# Interface chemistry of a minibinder against a DUF3168 protein

A site built from strands and loops asks a binder to cover exposed hydrophobic side chains while satisfying the charges and backbone groups between them. The target here, a DUF3168 domain-containing protein from Sphingomonadaceae, poses this problem to a helical minibinder of 81 residues. All structures and changes in binding are computed, not measured.

Target sequence: MEEAFRAALLAHSGLAALVGTRIDWGLRGAVPSVRLQLVSKVPLYTYAGRIGFTPYRVQADCFGGRYGEAKRVARAVVAAVEALTRPQWDACFVEGERDDQDEDADGKPLARTSLDFRIWHHS

Starting binder: SEKEKRRRDNRLMEEFISALVDAIQAGKVKSKEEFLRLVKNASPEVREGFKIFYEFLKEIGEEEAVRELEEVYEEIEELDQ

Each variant derives from the incumbent, the best design so far, and its mutations are discarded unless it becomes the new incumbent. Mutations always refer to the binder, as do residues not identified as the target's.

## The binder's first loop and helix 3

The first variant combines V29G and F56Y. Val29 rests on target Thr46 and forms a backbone hydrogen bond with target Tyr47, while Phe56 meets target Phe53, Arg86 and Asp90. With both mutations in place, the binder is predicted to underperform the incumbent. No reliable bound structure emerges, and neither mutation can be blamed individually.

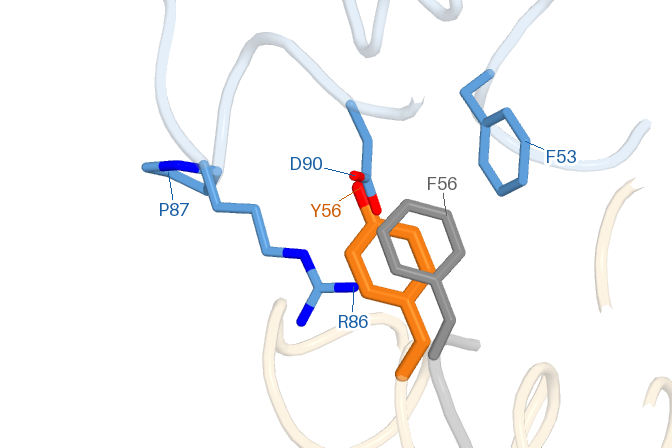
F56Y near target Phe53, Arg86 and Asp90, with the old side chain gray, the new one orange and target residues blue. Only one of the repeated predictions is pictured each time, with dashes for its possible hydrogen bonds; a bond that most other predictions lack is treated as absent in the text.

## Helix 1 and the surrounding contacts

I17W and E68L alter Ile17, which lies against target Phe53, Pro55 and Trp120, and Glu68, which touches target Ala48 and makes a backbone hydrogen bond to target Tyr47. The pair is expected to be detrimental to binding. The resulting geometry is uncertain, but tryptophan may be too bulky for the space isoleucine fills.

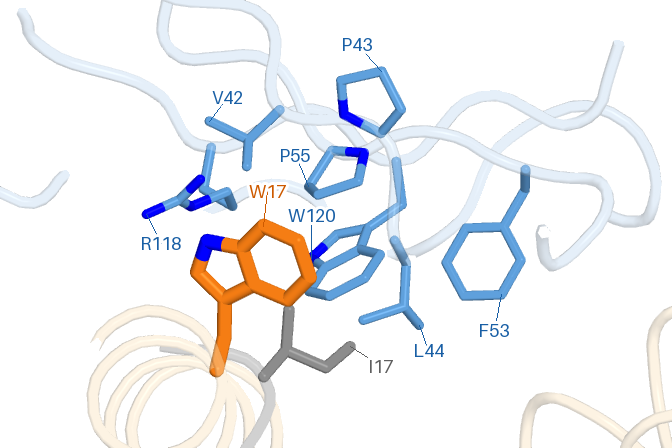
I17W among target Phe53, Pro55 and Trp120.

V21D replaces a valine in contact with target Val42. This binder is predicted to bind less well. It has no dependable placement, plausibly because a carboxylate pays to shed water beside a nonpolar partner.

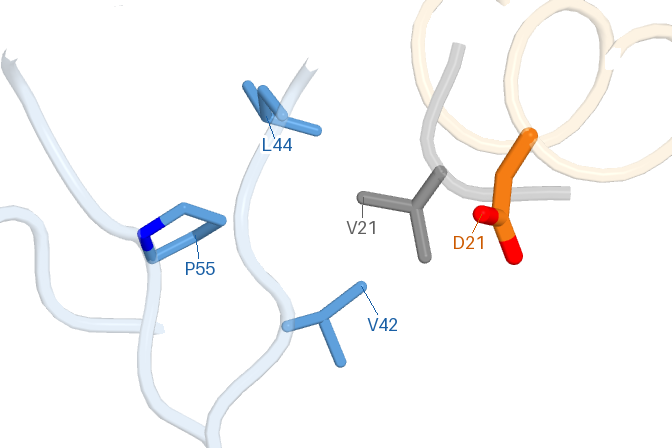
V21D beside target Val42, Leu44 and Pro55.

E14N, V21I, V29G and E62L come together. Glu14 contacts target Phe93 and Trp120 and forms a salt bridge with target Arg118. The valines meet target Val42, Thr46 and Tyr47, and Glu62 hydrogen-bonds to target His122 and the target Gly52 backbone. The modelled interface is about as stable as before. Asn14 hydrogen-bonds to target Glu95 and Arg118, Ile21 adds target Leu44, and Arg7 pairs with target Glu82. These gains may offset the hydrogen bonds lost at positions 29 and 62.

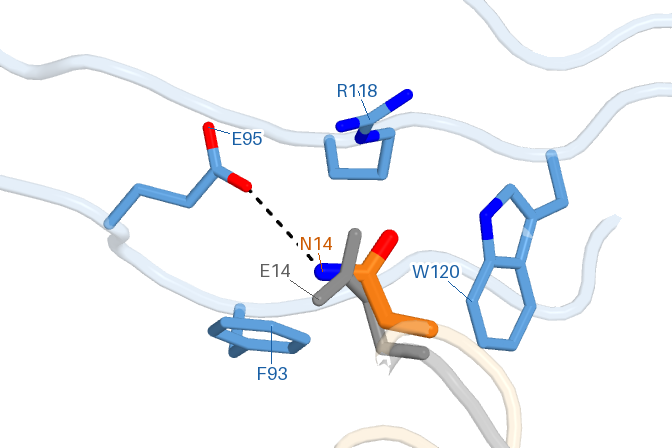
E14N with target Phe93, Glu95, Arg118 and Trp120.

## Helix 4 and its preceding loop

E62Y exchanges the glutamate bonded to target Gly52 and His122 for an aromatic residue. With it in place, the binder is predicted to trail the incumbent. Its contacts are unresolved, though a rigid ring may fit this loop poorly.

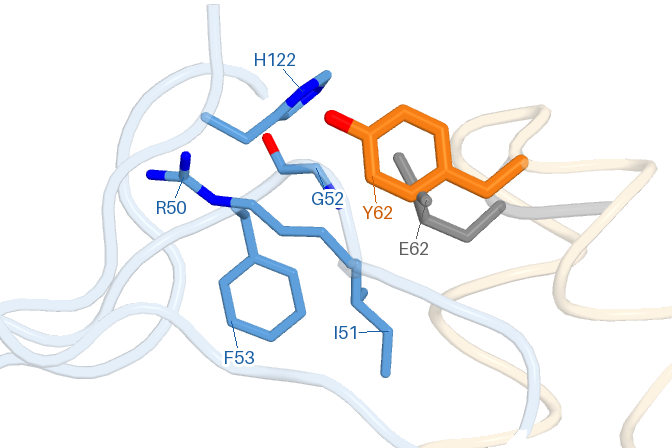
E62Y near target Gly52, Phe53 and His122.

R6Q changes an arginine with no consistent partner, and E68H changes the glutamate beside target Tyr47 and Ala48. The combination is expected to benefit binding and becomes the incumbent. His68 keeps the backbone hydrogen bond and adds packing against target Tyr47, while Gln6 grazes target Arg86. Ring packing, removal of a positive charge near that arginine, or both could be responsible.

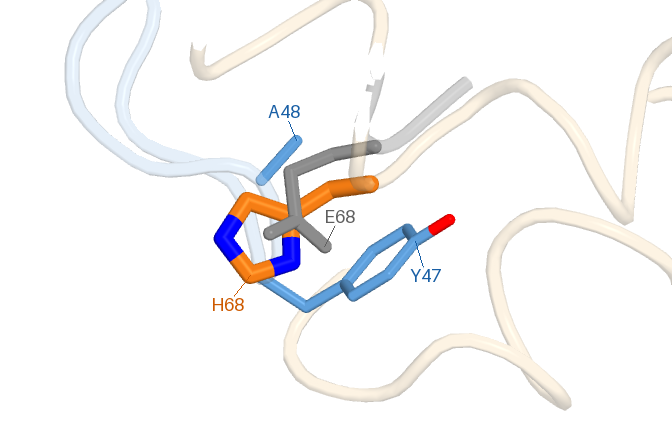
E68H beside target Tyr47 and Ala48.

## The strand face and the target's Tyr47 loop

Q6T, M13N, I17V and L20Y all fall on helix 1. Met13 and Ile17 cover target Trp120, with Ile17 also meeting target Phe53 and Pro55. Gln6 brushes target Arg86, and Leu20 brushes target Leu44 and Thr46. Predicted binding is far worse. No clear arrangement results, and reduced nonpolar cover or crowding by tyrosine are both possible causes.

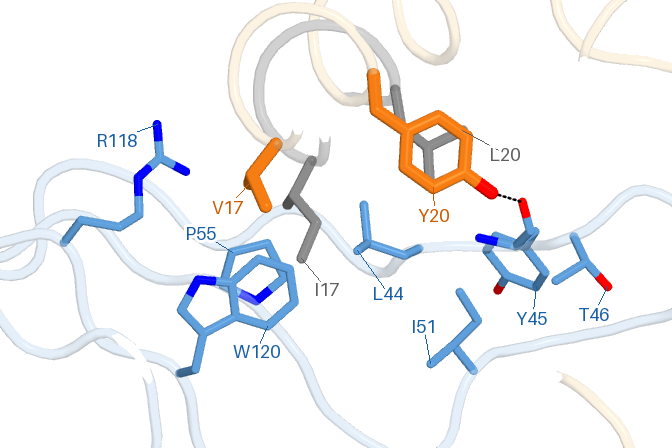
I17V and L20Y with target Leu44, Thr46, Pro55 and Trp120.

V29W enlarges the loop residue that meets target Thr46 and the target Tyr47 backbone. The computed interface is less stable. Its structure is uncertain, but the indole may obstruct the close approach of the two loops.

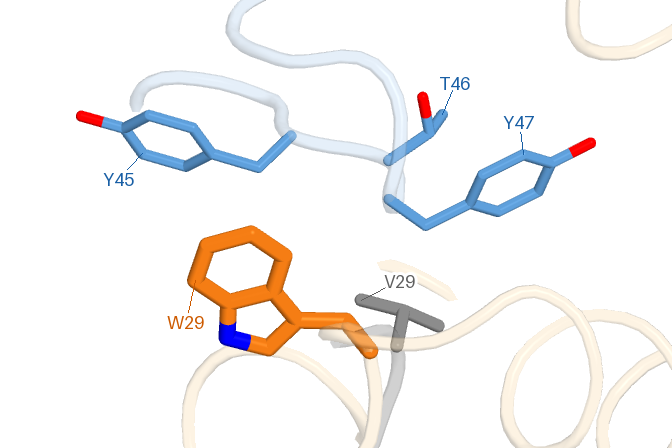
V29W near target Tyr45, Thr46 and Tyr47.

E14G removes the side chain contacting target Phe93, Arg118 and Trp120, and F35E replaces a ring lying on target Thr46 and Tyr47. With both in place, the binder is predicted to fall far below the incumbent. New contacts cannot be assigned. Glycine may loosen helix 1, and glutamate is probably a poor substitute for aromatic packing.

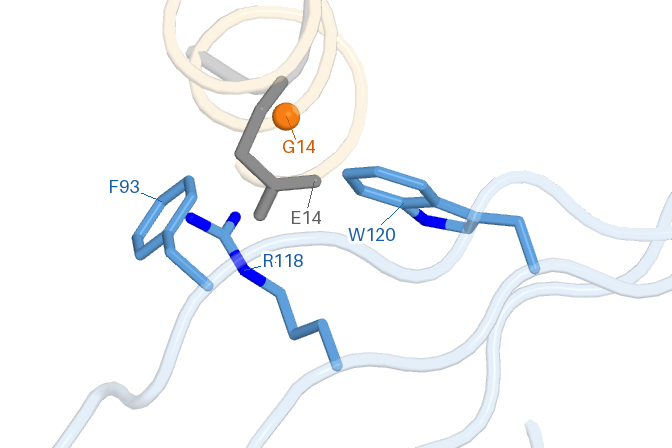
E14G facing target Phe93, Arg118 and Trp120.

V21Y and H68M change, respectively, the contact with target Val42 and that with target Tyr47 and Ala48. They are expected to be strongly detrimental to binding. Without a trustworthy structure, crowding at position 21 and loss of the histidine ring remain conjectures.

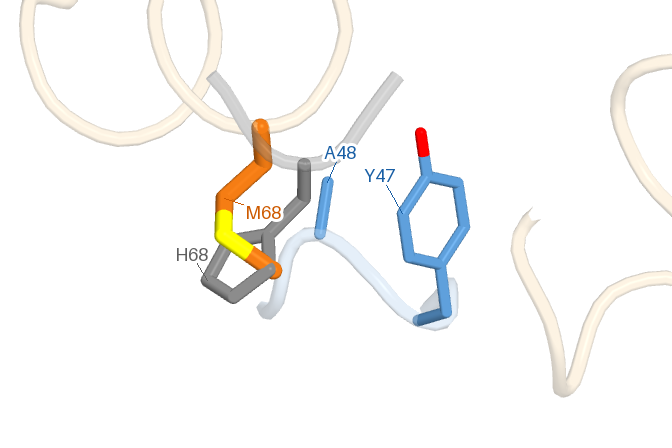
H68M beside target Tyr47 and Ala48.

K30Y and F56N replace a lysine that skims target Tyr47 and the ring against target Phe53, Arg86 and Asp90. The variant is predicted to bind much less well. It adopts no convincing pose. Asparagine may be too small and polar to cover target Phe53, although its effect is not isolated.

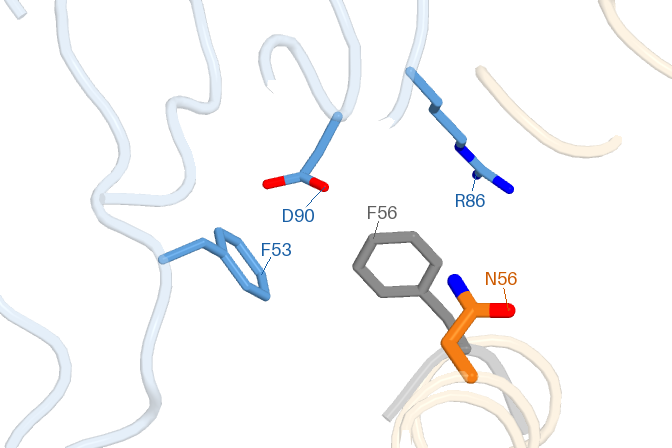
F56N, overlaid on the earlier design's pose, with target Phe53, Arg86 and Asp90.

I24Y changes an isoleucine resting on target Leu44 and Thr46. The modelled interface is less stable. Tyr24 lies against target Tyr45 instead, Val29 loses its packing and backbone hydrogen bond, and Leu69 leaves target Ala48. The larger ring seems to disturb how this loop sits on the binder, despite added packing by Ile17 and Ile60.

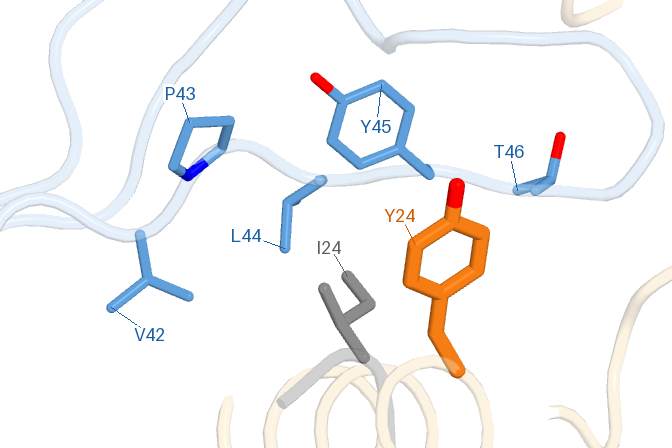
I24Y along target Leu44, Tyr45 and Thr46.

K32L, F35N, F53Y and L69M span three helices. Lys32, Phe35 and Leu69 surround target Tyr47, while the binder's Phe53 meets target Ile51 and Phe53. With these mutations, the binder is predicted to underperform the incumbent by a wide margin. The complex is poorly defined, perhaps because the cradle around target Tyr47 is disrupted.

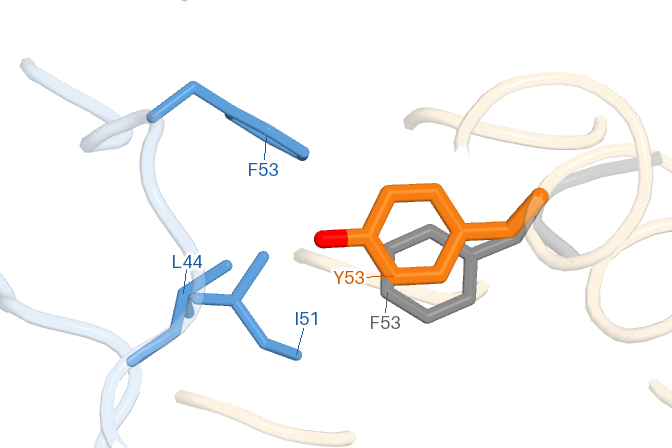
Binder F53Y, overlaid on the earlier design's pose, with target Leu44, Ile51 and Phe53.

R11Y alters an arginine lacking a regular target contact, and L69G removes a side chain touching target Tyr47 and Ala48. The pair is expected to harm binding. No secure placement emerges, but glycine could cost both packing and helix stability.

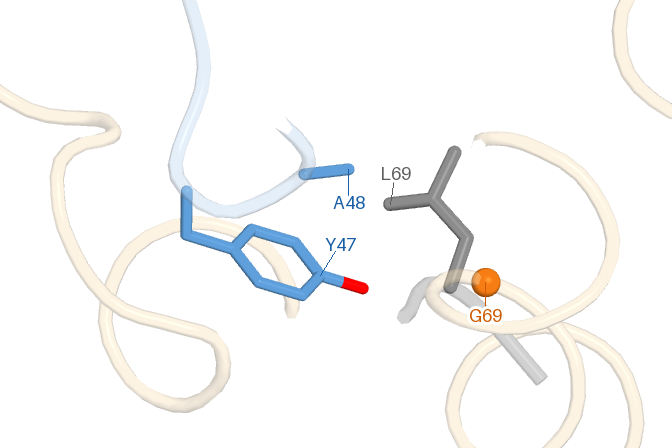
L69G near target Tyr47 and Ala48.

I17L reshapes the residue against target Phe53, Pro55 and Trp120, while H68E restores glutamate beside target Tyr47 and Ala48. Predicted binding is weaker. Leu17 retains only target Trp120, which Met13 no longer touches, and Glu68 keeps the backbone bond to target Tyr47 without packing against it. Thinner packing at either site could explain the decline.

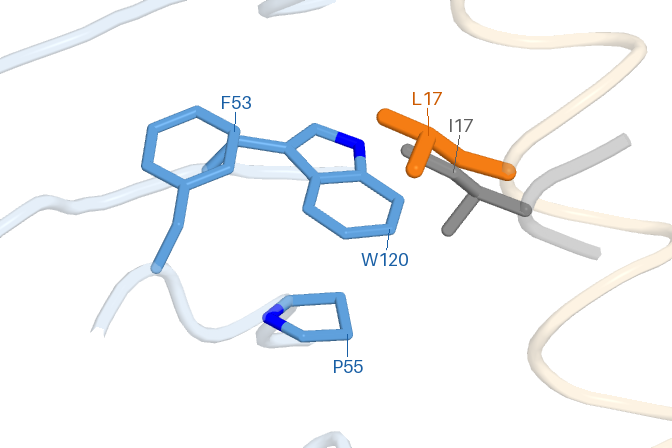
I17L with target Phe53, Pro55 and Trp120.

V21A shortens the side chain on target Val42, and H68Q replaces the ring against target Tyr47 and Ala48. The computed interface is far less stable. Its contacts cannot be read reliably, though both mutations plausibly give up packing surface.

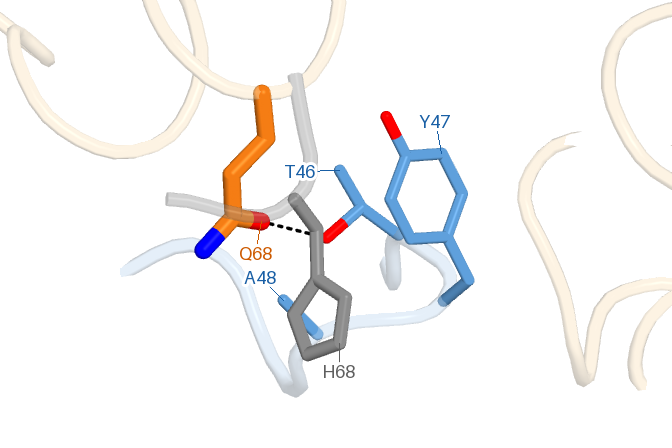
H68Q near target Thr46, Tyr47 and Ala48.

## Helix 3 opposite target Arg86 and Asp90

F56Y, now alone, adds a hydroxyl to the ring contacting target Phe53, Arg86 and Asp90. With it in place, the binder is predicted to outbind the incumbent by a wide margin, and replaces it. Tyr56 preserves the packing and hydrogen-bonds to target Asp90. Target Arg86 gains a hydrogen bond from Asn10 and loses its salt bridge with Glu59.

Tyrosine probably suits this boundary because its ring covers nonpolar surface while its hydroxyl satisfies a carboxylate. The first variant's loss may therefore reflect the accompanying V29G or the different background.

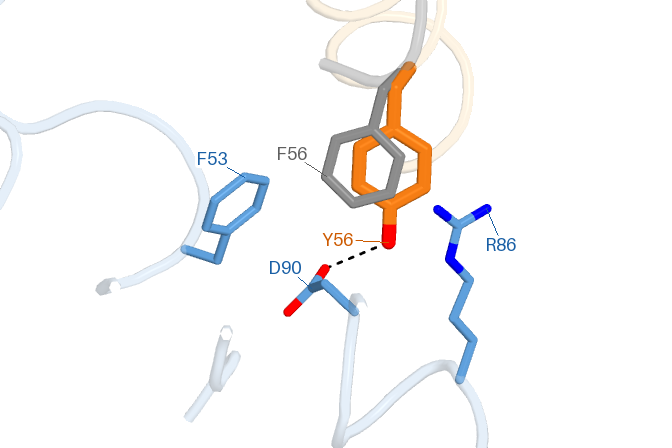
F56Y with target Phe53, Arg86 and Asp90.

Q6R, Y56F and H68E restore the starting residues near target Arg86, Asp90 and Tyr47, respectively, and K51R changes a lysine without a steady partner. The set is expected to be strongly detrimental to binding. The hydrogen bond to target Asp90 and the histidine's packing on target Tyr47 disappear, and Arg6 brings like charge near target Arg86. Arg51 remains unengaged, so the reversions are the likelier cause, even though Glu59 regains its salt bridge.

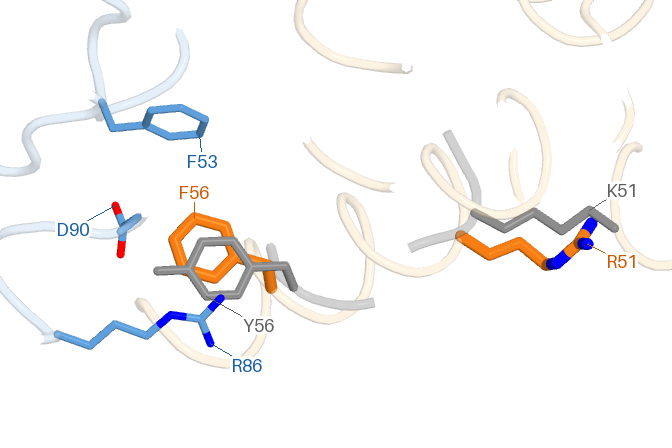
Y56F and K51R, shown with target Phe53, Arg86 and Asp90.

## Backbone groups at the interface rim

E14N, V21I, I24Q and E62K are combined. Glu14 contacts target Phe93, Arg118 and Trp120, Val21 meets target Val42, Ile24 lies on target Leu44 and Thr46, and Glu62 bonds to the target Gly52 backbone. The variant is predicted to bind better and becomes the incumbent.

Gln24 hydrogen-bonds to the backbone of target Pro43 and Tyr45, and Ile21 extends to target Pro55. Lys62 lies along target Gly52 and His122 and bonds to the target Ser123 backbone, while Tyr56 gains a hydrogen bond to target Arg86. Asn14 keeps only target Trp120, and Val29 loses its loop contacts. The new bonds and packing plausibly outweigh these losses, but no single mutation can be credited.

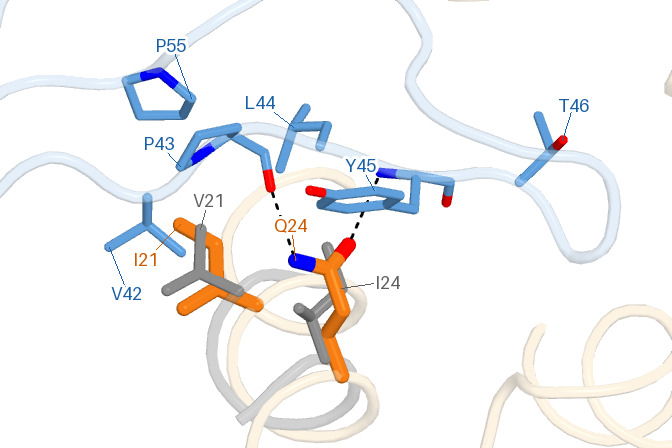
I24Q and V21I with target Val42, Pro43, Leu44, Tyr45 and Pro55.

## The whole interface

The best design carries R6Q, E14N, V21I, I24Q, F56Y, E62K and E68H. Its interface is confidently modelled, and its predicted binding is far better than that of the starting binder.

Final binder: SEKEKQRRDNRLMNEFISALIDAQQAGKVKSKEEFLRLVKNASPEVREGFKIFYEYLKEIGKEEAVRHLEEVYEEIEELDQ

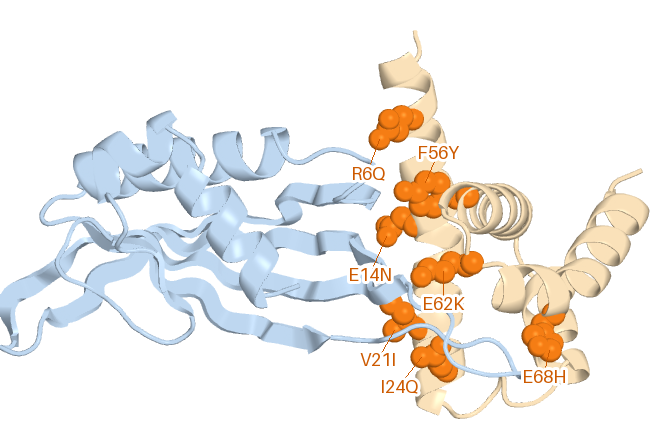
The final complex, with the target pale blue, the binder pale orange and side chains that differ from the start as orange spheres.

The predictions favor a closely fitted hydrophobic center. Met13 and Ile17 cover target Trp120, Ile17 and binder Phe53 meet target Leu44 and Phe53, and valine or isoleucine at position 21 covers target Val42. Lys32, Phe35 and His68 gather around target Tyr47.

At the edges, they favor side chains that both pack and hydrogen-bond. Tyrosine at position 56, facing target Asp90, has the clearest support. Gln24, Lys62 and His68, like the neutral Gln6 near target Arg86, are supported only in combinations. Salt bridges from positions 14 and 59 appear dispensable.

Single mutations argue against aspartate at position 21 and large aromatics at 24, 29 and 62. Combined mutations suggest, less firmly, avoiding changes to the shape of Ile17, small polar replacements for the rings at 35 and 56, and glycine in the contacting helices.